User: The target is an ArsR family transcriptional regulator from Halobacteriales, and the binder is an antibody Fv with a heavy chain (HC) and a light chain (LC), each numbered sequentially.
Target: MVELDDVHEQILDLLHDGRATQAMMSDELNYSSQHIYTNMKVLLAADYVEKVHETSALYELKHDPRTSDSND
Starting design: VH: QVQLQQSGPELVRPGVSVKISCKGSGYTSNFHYLHWVKQSHAKSLEWIGVFFLLNGKTNYNQKFKGRATMTVDKSSSTAYMELARLTSEDSAIYYCARVRIIYSRGKYEYYWGQGTSVTVSS VL: DIVLTQSPASLAVSLGQRATISCRASESVKKRRYSYMNWFQQKPGQPPKLLISAASNLASGVPARFIGSGSGTDFSLNIHPVEEDDTAMYFCQQSYKYPWTFGGGTKLEIK

Folding the sequences together gives this model.
């Protein structure tokens, strides 16, 4: 499992409320576009988030690893 | 806002099943955890389990596993908890609760149903 | 399972004074920067109502006179000043791991 830090948790929390672009994430979470871009690559590679469509700039939550029970 | 309405009181004999409903307004399939909780003797609270609305996964307290079944009907915005092979020890108030967790801030939001009284008598 | 031990089982407090309720967990409920201990108030005939999440986070609409503190295994709920409306049962609850568990409850009465 990917080790999540603060920016990852904030992105995942934001996507629980709906789809967002990276620009919306940058504005809402008050991070630079570069910082969002870098950390979104981590979440995309882990298959926790995905694009709504292949060509869209819109992302949504696919799987939240924080909701899994660690002791089952 | 999320409002939860549970089905009415049940009086049943030992050995049968009961199915409790929990109807919400404004349900979406993706963003909340639906919990069921038992309260016996007006004070003792026990967690029955959770239904993950995002993906339909469940986690049951081992004490209830094999007897409790949690389901959701998205078309009617209604969740169900069925408890089988009832005994007098199952007499309790049963609650549903929708829980939203904001992990980055350690913040929780709970929306409870009003409770369903189940009485098991011989 | 994580066992939560509340004390006292009942408490009578004069109006305007301080009520203190303790909760001890059988193992740490801390993950990263949060301890996953929550506090609920329950009045007769009503479902529980969240007061405090993650040890010290005040829930929406809850008065600031409810103060949660503690970390790891030892937690407290302080109510100061106590008001007549505070007569209720109080429960701690851990959300650190499944199964979620509750303390045995504390009955608060106003003298």
């Amino acid at each position: 499992m990917v080790e999540l830090d603060d920016v990852h948790e904030q992105i995942l929390d934001l996507l629980h409320d709906g789809r967002a672009t990276q620009a919306m994430m940058s504005d809402e979470l008050n991070y630079s576009s570069q910082h969002i871009y870098t950390n979104m690559k981590v979440l995309l590679a882990a298959d926790y988030v995905e694009k709504v469509h292949e060509t869209s700039a819109l992302y949504e939550l696919k799987h939240d690893p924080r909701t899994s029970d660690s002791n089952d | 806002q999320v409002q939860l309405q549970q089905s009415g009181p049940e009086l049943v004999r030992p050995g049968v099943s009961v199915k409790i409903s929990c109807k919400g307004s404004g349900y979406t399939s993706n963003f909340h955890y639906l919990h069921w909780v038992k309260q016996s003797h007006a004070k003792s609270l026990e967690w029955i389990g959770v239904f993950f609305l995002l993906n339909g996964k469940t986690n049951y307290n081992q004490k209830f596993k094999g007897r409790a079944t949690m389901t959701v009907d998205k078309s009617s915005s209604t969740a169900y908890m069925e408890l089988a092979r009832l005994t007098s020890e199952d007499s309790a108030i049963y609650y549903c609760a929708r829980v939203r967790i904001i992990y980055s801030r350690g913040k929780y939001e709970y929306y409870w149903g009003q409770g369903t009284s189940v009485t098991v008598s011989s | 399972d994580i066992v939560l031990t509340q004390s006292p089982a009942s408490l009578a407090v004069s109006l305007g004074q301080r009520a203190t309720i303790s909760c001890r967990a059988s193992e740490s409920v801390k993950k990263r920067r949060y301890s996953y201990m929550n506090w609920f108030q329950q009045k007769p005939g009503q479902p529980p109502k969240l007061l405090i999440s993650a040890a010290s986070n005040l829930a929406s609409g809850v008065p600031a006179r409810f103060i949660g503190s503690g970390s790891g295994t030892d937690f407290s709920l302080n109510i100061h000043p106590v008001e007549e409306d505070d007569t209720a049962m109080y429960f701690c609850q851990q959300s650190y791991k499944y199964p979620w568990t509750f303390g045995g409850g504390t009955k608060l009465e106003i003298k």
Every structure and every verdict here comes from computation; no binding has been measured. Would LC tyrosine 36 to arginine (CDR-L1) with LC tyrosine 96 to leucine (CDR-L3) make the binder better?

Advisor: Probably, yes; it is predicted to be far better than the starting design, so both mutations carry forward in the new incumbent. Tyr36 has no steady target contact, whereas the Arg36 side chain hydrogen-bonds to the backbone of target Arg66. Leu96 only grazes target Thr67 and Ser68. The modelled pose also shifts, and LC Lys31 now reaches the backbone of Pro65 and Thr67. Longer, polar reach toward this loop may help, but the pair doesn't show which mutation matters.

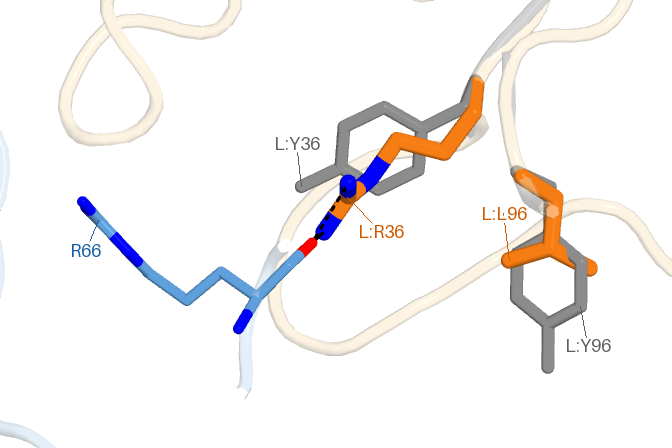
LC tyrosine 36 to arginine and tyrosine 96 to leucine, with the old side chains in gray, the new ones in orange and target Arg66 in blue. The close-ups each come from a single predicted structure, whose polar contacts are dashed; only those that persist from model to model count as bonds in the text.

User: Could HC tyrosine 103 to asparagine with HC serine 104 to arginine, both in CDR-H3, boost binding to the target?

Advisor: No, it likely reduces binding, and by a large predicted margin; the incumbent stays. There, Tyr103 packs against target Arg66 and Thr67 and its backbone hydrogen-bonds to Asp13. Ser104 packs against Glu9 and hydrogen-bonds to Asp13 through both backbone and side chain. The mutant has no reliable modelled pose, so its new contacts can't be read. Losing Tyr103's aromatic bulk is one plausible cause, though the paired change at 104 clouds it.

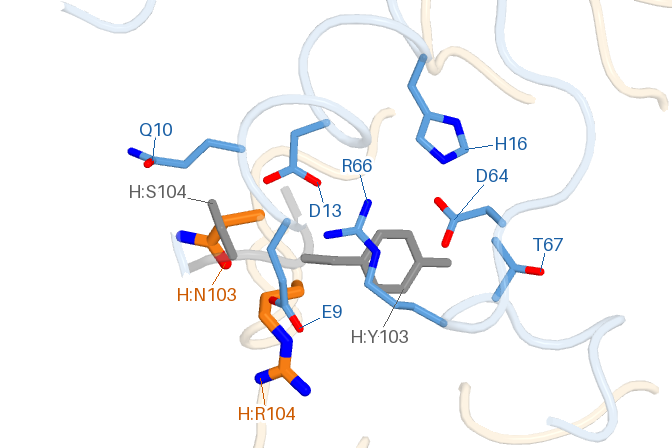
HC tyrosine 103 to asparagine and serine 104 to arginine, laid onto the earlier design's pose near target Glu9, Asp13, Arg66 and Thr67.

User: Is it correct to say that the mutant with HC tyrosine 33 to threonine (CDR-H1) and HC isoleucine 102 to glycine (CDR-H3) outperforms the incumbent?

Advisor: Incorrect; it is predicted to underperform badly, and the incumbent stands. In the incumbent, Tyr33 packs against target His16, while Ile102 makes only slight contact with Asp13. The mutant's placement is too uncertain to compare contacts. Both replacements are smaller, so lost bulk may contribute, but the two effects can't be separated.

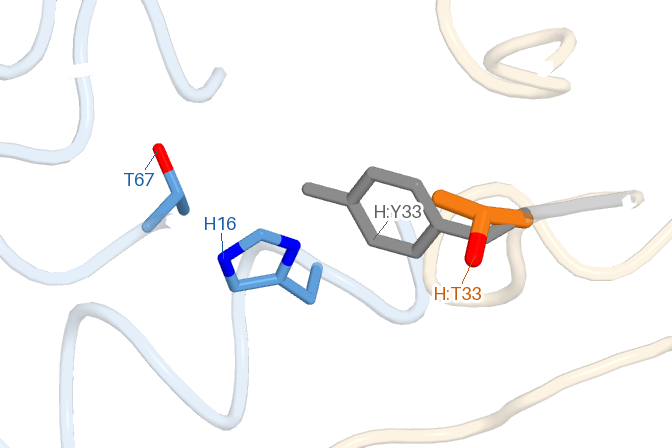
HC tyrosine 33 to threonine, laid onto the earlier design's pose near target His16 and Thr67.

User: Would LC arginine 32 to tyrosine with LC arginine 33 to tyrosine, neighbours in CDR-L1, make the binder better?

Advisor: Probably not; it looks far worse in the predictions, and neither mutation is kept. Arg32 packs against target Met1, Leu4 and Pro65 and hydrogen-bonds to the backbone of Val2; Tyr32 packs against Arg66 instead. Arg33 forms salt bridges with Asp6 and Glu9, whereas Tyr33 just brushes Leu4 and Glu9. The likely reason is charge: tyrosine can't replace arginine's positive charge beside two acids. The pair leaves each position's share open.

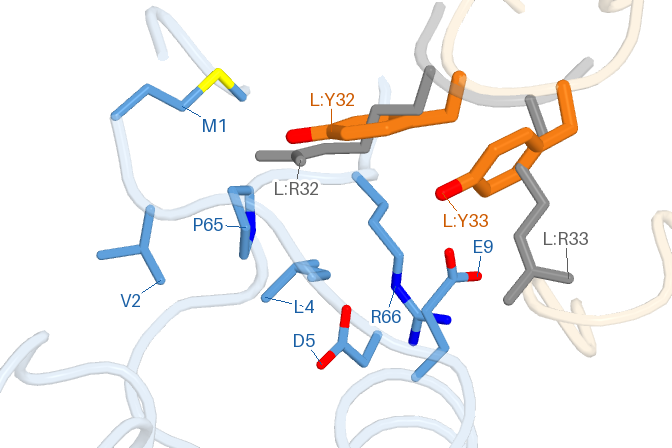
LC arginine 32 to tyrosine and arginine 33 to tyrosine, near target Val2, Leu4, Glu9, Pro65 and Arg66.

User: Could HC leucine 54 to alanine (CDR-H2) with LC leucine 96 to tyrosine (CDR-L3) boost binding? The second restores the starting residue.

Advisor: No, it likely reduces binding, with a large predicted drop, so Leu54 and Leu96 remain. In the incumbent, Leu54 has no steady target contact and Leu96 only skims Thr67 and Ser68. The mutant can't be placed with confidence. These sparse contacts don't explain so big a loss, and the pair doesn't say which mutation causes it.

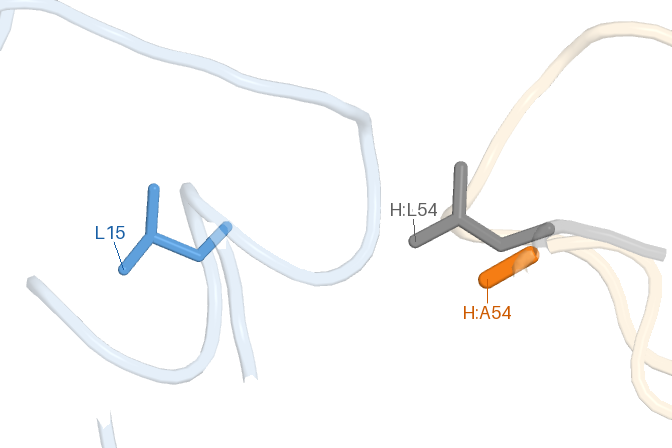
HC leucine 54 to alanine, laid onto the earlier design's pose near target Leu15.

User: Is it correct to say that the mutant with HC serine 29 to leucine and HC leucine 34 to methionine, both in CDR-H1, outperforms the incumbent?

Advisor: Correct; it is predicted to be better, a plain gain rather than a large one, and both mutations join the new incumbent. Neither position has a steady target contact before or after. The only other change is a loss: LC Arg32 no longer packs against target Met1. The contacts therefore don't explain the gain. An effect within the antibody itself is possible, but nothing here shows it.

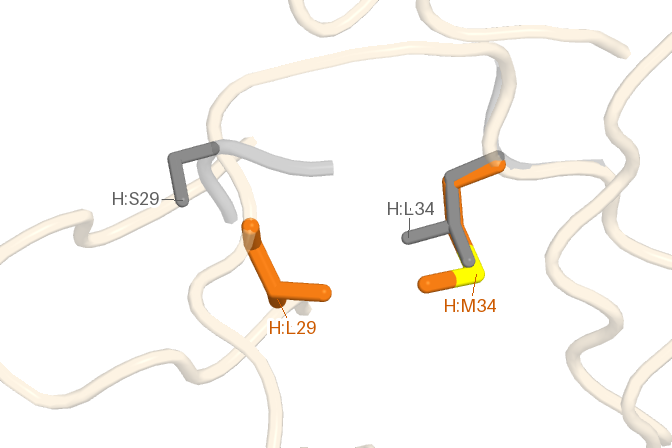
HC serine 29 to leucine and leucine 34 to methionine, with no target residue close enough to be drawn.

User: Would HC isoleucine 102 to tyrosine (CDR-H3) with LC serine 95 to asparagine (CDR-L3) make the binder better?

Advisor: Probably not; it looks far worse by prediction, and the incumbent is unchanged. Yet the direct contacts hold: residue 102 still lightly touches target Asp13, and the backbone of residue 95 still hydrogen-bonds to Ser68. Nearby, LC Arg32 gains a salt bridge with Glu9, while LC Lys31 loses its hydrogen bond to the Ser70 backbone and LC Arg33 stops packing against Glu9. This mixed exchange doesn't account for the size of the drop.

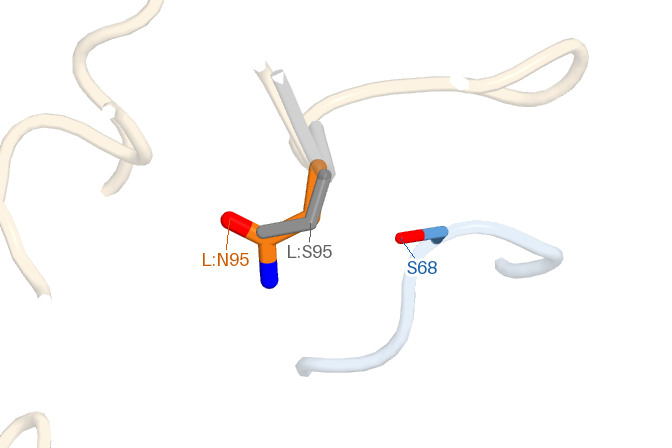
LC serine 95 to asparagine, near target Ser68.

User: Could LC arginine 36 to histidine (CDR-L1), on its own, boost binding?

Advisor: No, it likely reduces binding, by a plain predicted margin, so Arg36 stays. Arg36 hydrogen-bonds to the backbone of target Arg66; His36 has no steady target contact. Histidine is shorter, which may leave it out of reach. The Lys31 bond to the Ser70 backbone and Arg33's packing on Glu9 also disappear, though the backbone of LC Leu96 gains a hydrogen bond to Ser68. As a single mutation, this ties the loss to position 36.

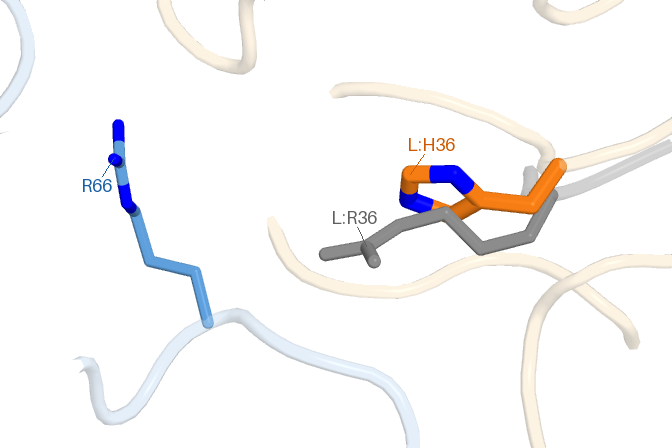
LC arginine 36 to histidine, near target Arg66.

User: Is it correct to say that the mutant with HC tyrosine 33 to arginine (CDR-H1) and LC arginine 32 to isoleucine (CDR-L1) outperforms the incumbent?

Advisor: Incorrect; the prediction has it underperforming by a wide margin, and neither mutation is adopted. HC Tyr33 packs against target His16, but Arg33 merely grazes His16 and Thr67. LC Arg32 packs against Leu4; Ile32 moves to Arg66. Several HC contacts vanish too: Phe31 on Gly18, His32 with Asp17, and the Lys57 salt bridge with Asp69. Losing Tyr33's aromatic ring may contribute, but the LC change is a rival cause.

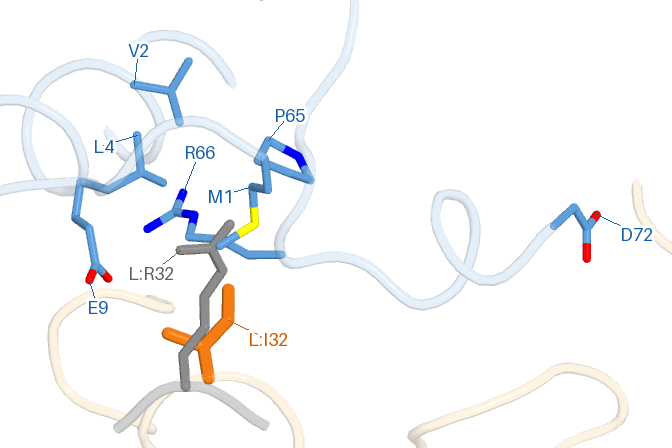
LC arginine 32 to isoleucine, near target Val2, Leu4, Glu9, Pro65 and Arg66.

User: Would HC phenylalanine 52 to tyrosine (CDR-H2) make the binder better?

Advisor: Probably, yes; it is predicted to be plainly better, and Tyr52 enters the new incumbent. Phe52 makes only slight contact with target His16 and Leu61. Tyr52 packs against His16 and hydrogen-bonds to it, while HC Tyr33 gives up its own packing there. The likely reason is that tyrosine keeps the aromatic ring and adds a hydroxyl, which suits a polar neighbour such as histidine.

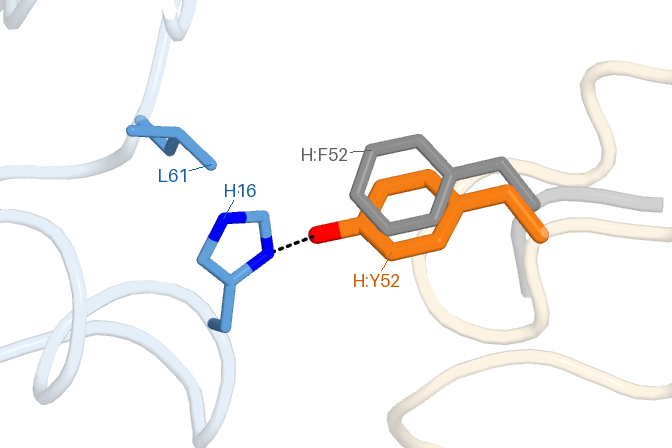
HC phenylalanine 52 to tyrosine, near target His16 and Leu61.

User: Could LC arginine 33 to tyrosine (CDR-L1), this time alone, boost binding?

Advisor: No, it likely reduces binding, and the predicted loss is large; Arg33 stays. Arg33 forms salt bridges with target Asp6 and Glu9 and also packs against Glu9. The mutant's pose isn't dependable enough to show what Tyr33 does. Loss of positive charge beside two acids is the likely reason, and here no second mutation shares the blame.

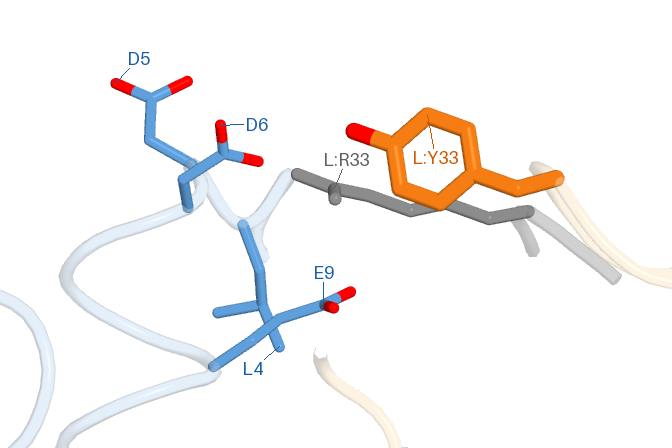
LC arginine 33 to tyrosine, near target Leu4, Asp5, Asp6 and Glu9.

User: Is it correct to say that the mutant with HC tyrosine 33 to proline (CDR-H1) and LC tyrosine 98 to phenylalanine (CDR-L3) outperforms the incumbent?

Advisor: Incorrect; it is expected to underperform severely, so the incumbent holds. HC Tyr33 now has only light contact with target His16 and Thr67, and Pro33 has none that is steady. Phe98 keeps Tyr98's packing against Ser68 and Asp69. Elsewhere, HC Tyr52 loses its hold on His16 and HC Lys57 its salt bridge with Asp69. Pro33 may disturb those neighbours, but the pair doesn't prove it.

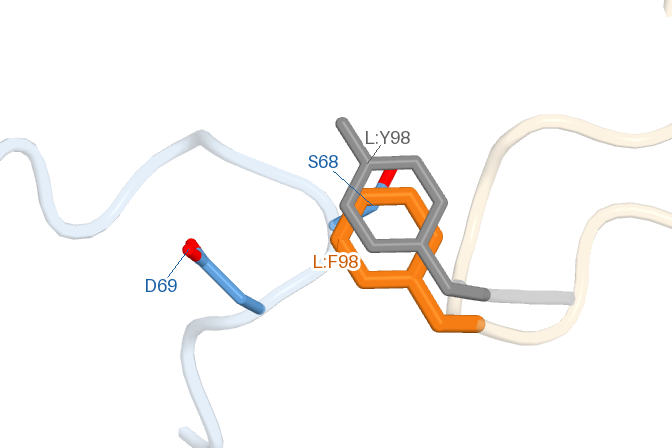
LC tyrosine 98 to phenylalanine, near target Ser68 and Asp69.

User: Would HC arginine 100 to histidine (CDR-H3) with LC arginine 32 to tyrosine (CDR-L1) make the binder better?

Advisor: Probably not; it looks far worse in the model, and both arginines remain. HC Arg100 forms a salt bridge with target Asp17, which His100 scarcely touches. LC Tyr32 still packs against Leu4 and Pro65, adding Arg66, but loses Arg32's hydrogen bond to the Val2 backbone. Histidine's weaker positive charge may matter opposite Asp17, though either mutation could drive the result.

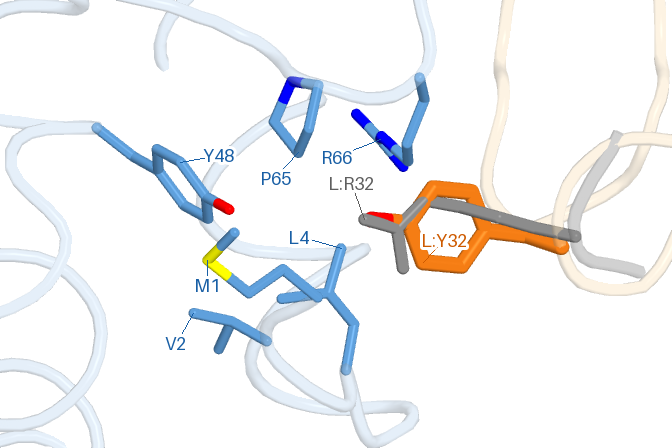
LC arginine 32 to tyrosine, near target Val2, Leu4, Pro65 and Arg66.

User: Could HC arginine 100 to asparagine (CDR-H3) with LC tyrosine 98 to leucine (CDR-L3) boost binding?

Advisor: No, it likely reduces binding, again by a large predicted margin, and the incumbent stays. Its Arg100 pairs with target Asp17, and its Tyr98 packs against Ser68 and Asp69. The mutant yields no trustworthy pose. Asparagine is neutral and can't form that salt bridge, a plausible reason, but the loss of Tyr98's aromatic ring is mixed in.

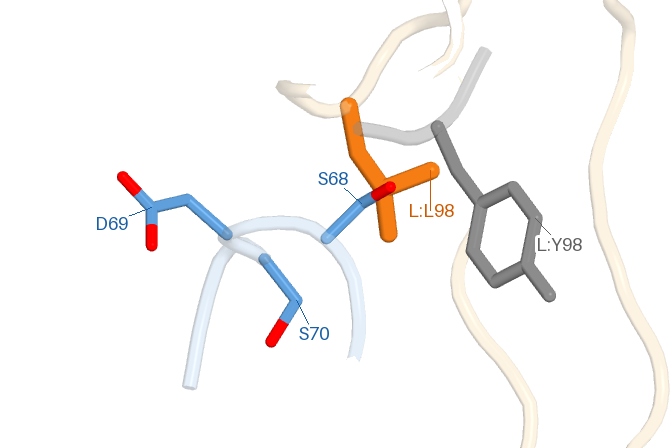
LC tyrosine 98 to leucine, near target Ser68, Asp69 and Ser70.

User: Is it correct to say that the mutant with HC arginine 100 to aspartate (CDR-H3) and LC serine 95 to asparagine (CDR-L3) outperforms the incumbent?

Advisor: Incorrect; it is predicted to underperform by a large margin, and neither mutation is kept. Aspartate reverses the charge at 100, so where Arg100 attracts target Asp17, Asp100 would be expected to repel it. The backbone of Ser95 hydrogen-bonds to Ser68 in the incumbent. The mutant's own contacts are unclear because its pose is unreliable, and the share due to residue 95 is unknown.

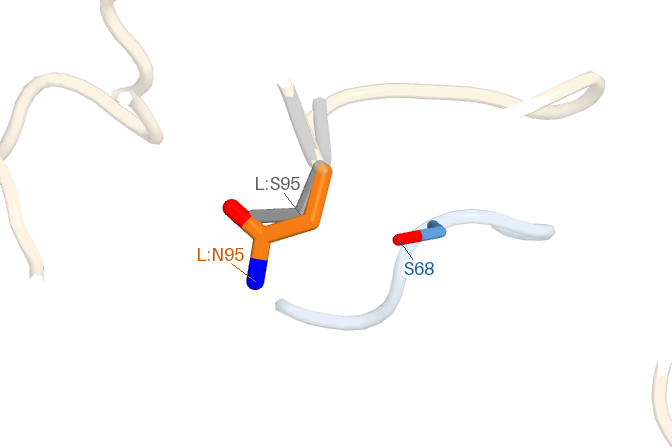
LC serine 95 to asparagine, laid onto the earlier design's pose near target Ser68.

User: Would HC tyrosine 103 to glycine (CDR-H3) with LC lysine 97 to glutamine (CDR-L3) make the binder better?

Advisor: Probably not; it looks far worse by prediction, and the incumbent remains. Tyr103 packs against target Arg66 and Thr67, with its backbone hydrogen-bonded to Asp13; Lys97 only brushes Ser68. No firm pose emerges for the mutant. Glycine has no side chain to pack with, which is a likely contributor, but the change at 97 is not ruled out.

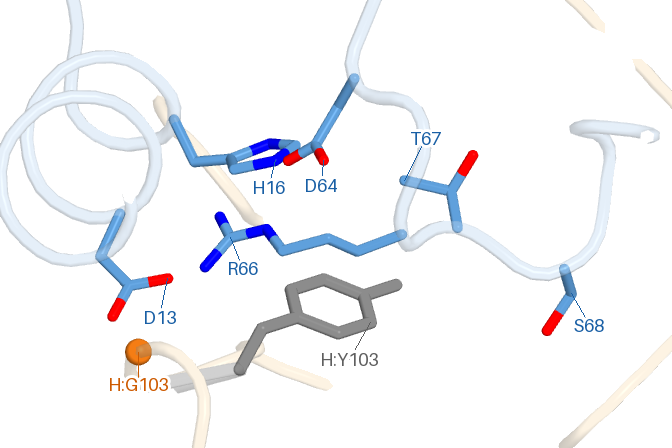
HC tyrosine 103 to glycine, laid onto the earlier design's pose near target Asp13, Arg66, Thr67 and Ser68.

User: Which design is the overall best, and how does it compare with the start?

Advisor: It is the incumbent that gained HC Tyr52. It carries HC serine 29 to leucine, leucine 34 to methionine and phenylalanine 52 to tyrosine, plus LC tyrosine 36 to arginine and tyrosine 96 to leucine. It is predicted to be far better than the starting design, though whether it really binds is unknown.
Final design: VH: QVQLQQSGPELVRPGVSVKISCKGSGYTLNFHYMHWVKQSHAKSLEWIGVFYLLNGKTNYNQKFKGRATMTVDKSSSTAYMELARLTSEDSAIYYCARVRIIYSRGKYEYYWGQGTSVTVSS VL: DIVLTQSPASLAVSLGQRATISCRASESVKKRRYSRMNWFQQKPGQPPKLLISAASNLASGVPARFIGSGSGTDFSLNIHPVEEDDTAMYFCQQSLKYPWTFGGGTKLEIK

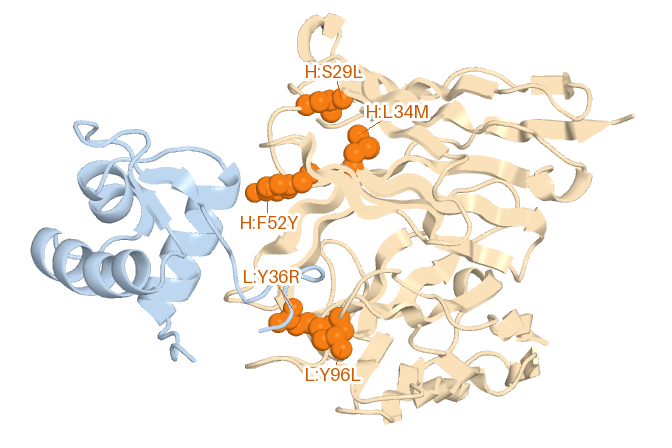
The whole final complex, with the target in pale blue, the binder in pale orange and the side chains that differ from the start as orange spheres.

User: So what does this target want from a binder?

Advisor: The predictions favor positive charge opposite its acids. LC Arg33, facing target Asp6 and Glu9, has the clearest support, since changing it alone to tyrosine is costly. HC Arg100, facing Asp17, looks similar: histidine, asparagine and aspartate all accompany large losses, though always with a second mutation. HC Lys57 pairs with Asp69 but is never varied.

The loop from Pro65 to Ser70 favors side chains that reach its backbone. LC Arg36 does so, and histidine alone there is worse; LC Lys31 does so too, but is untested. At His16, the predictions favor tyrosine over phenylalanine at HC 52.

Keeping the aromatic residues HC Tyr33 and Tyr103 also looks prudent, as does keeping LC Arg32 and Tyr98, but every test of these comes in a pair. The same doubt covers HC Ile102 and Ser104 and LC Ser95. What to avoid, then, is neutral or acidic replacements for the arginines that face acids, and small ones for the tyrosines that pack. The gain from HC Leu29 and Met34 is a reminder that contacts don't explain everything.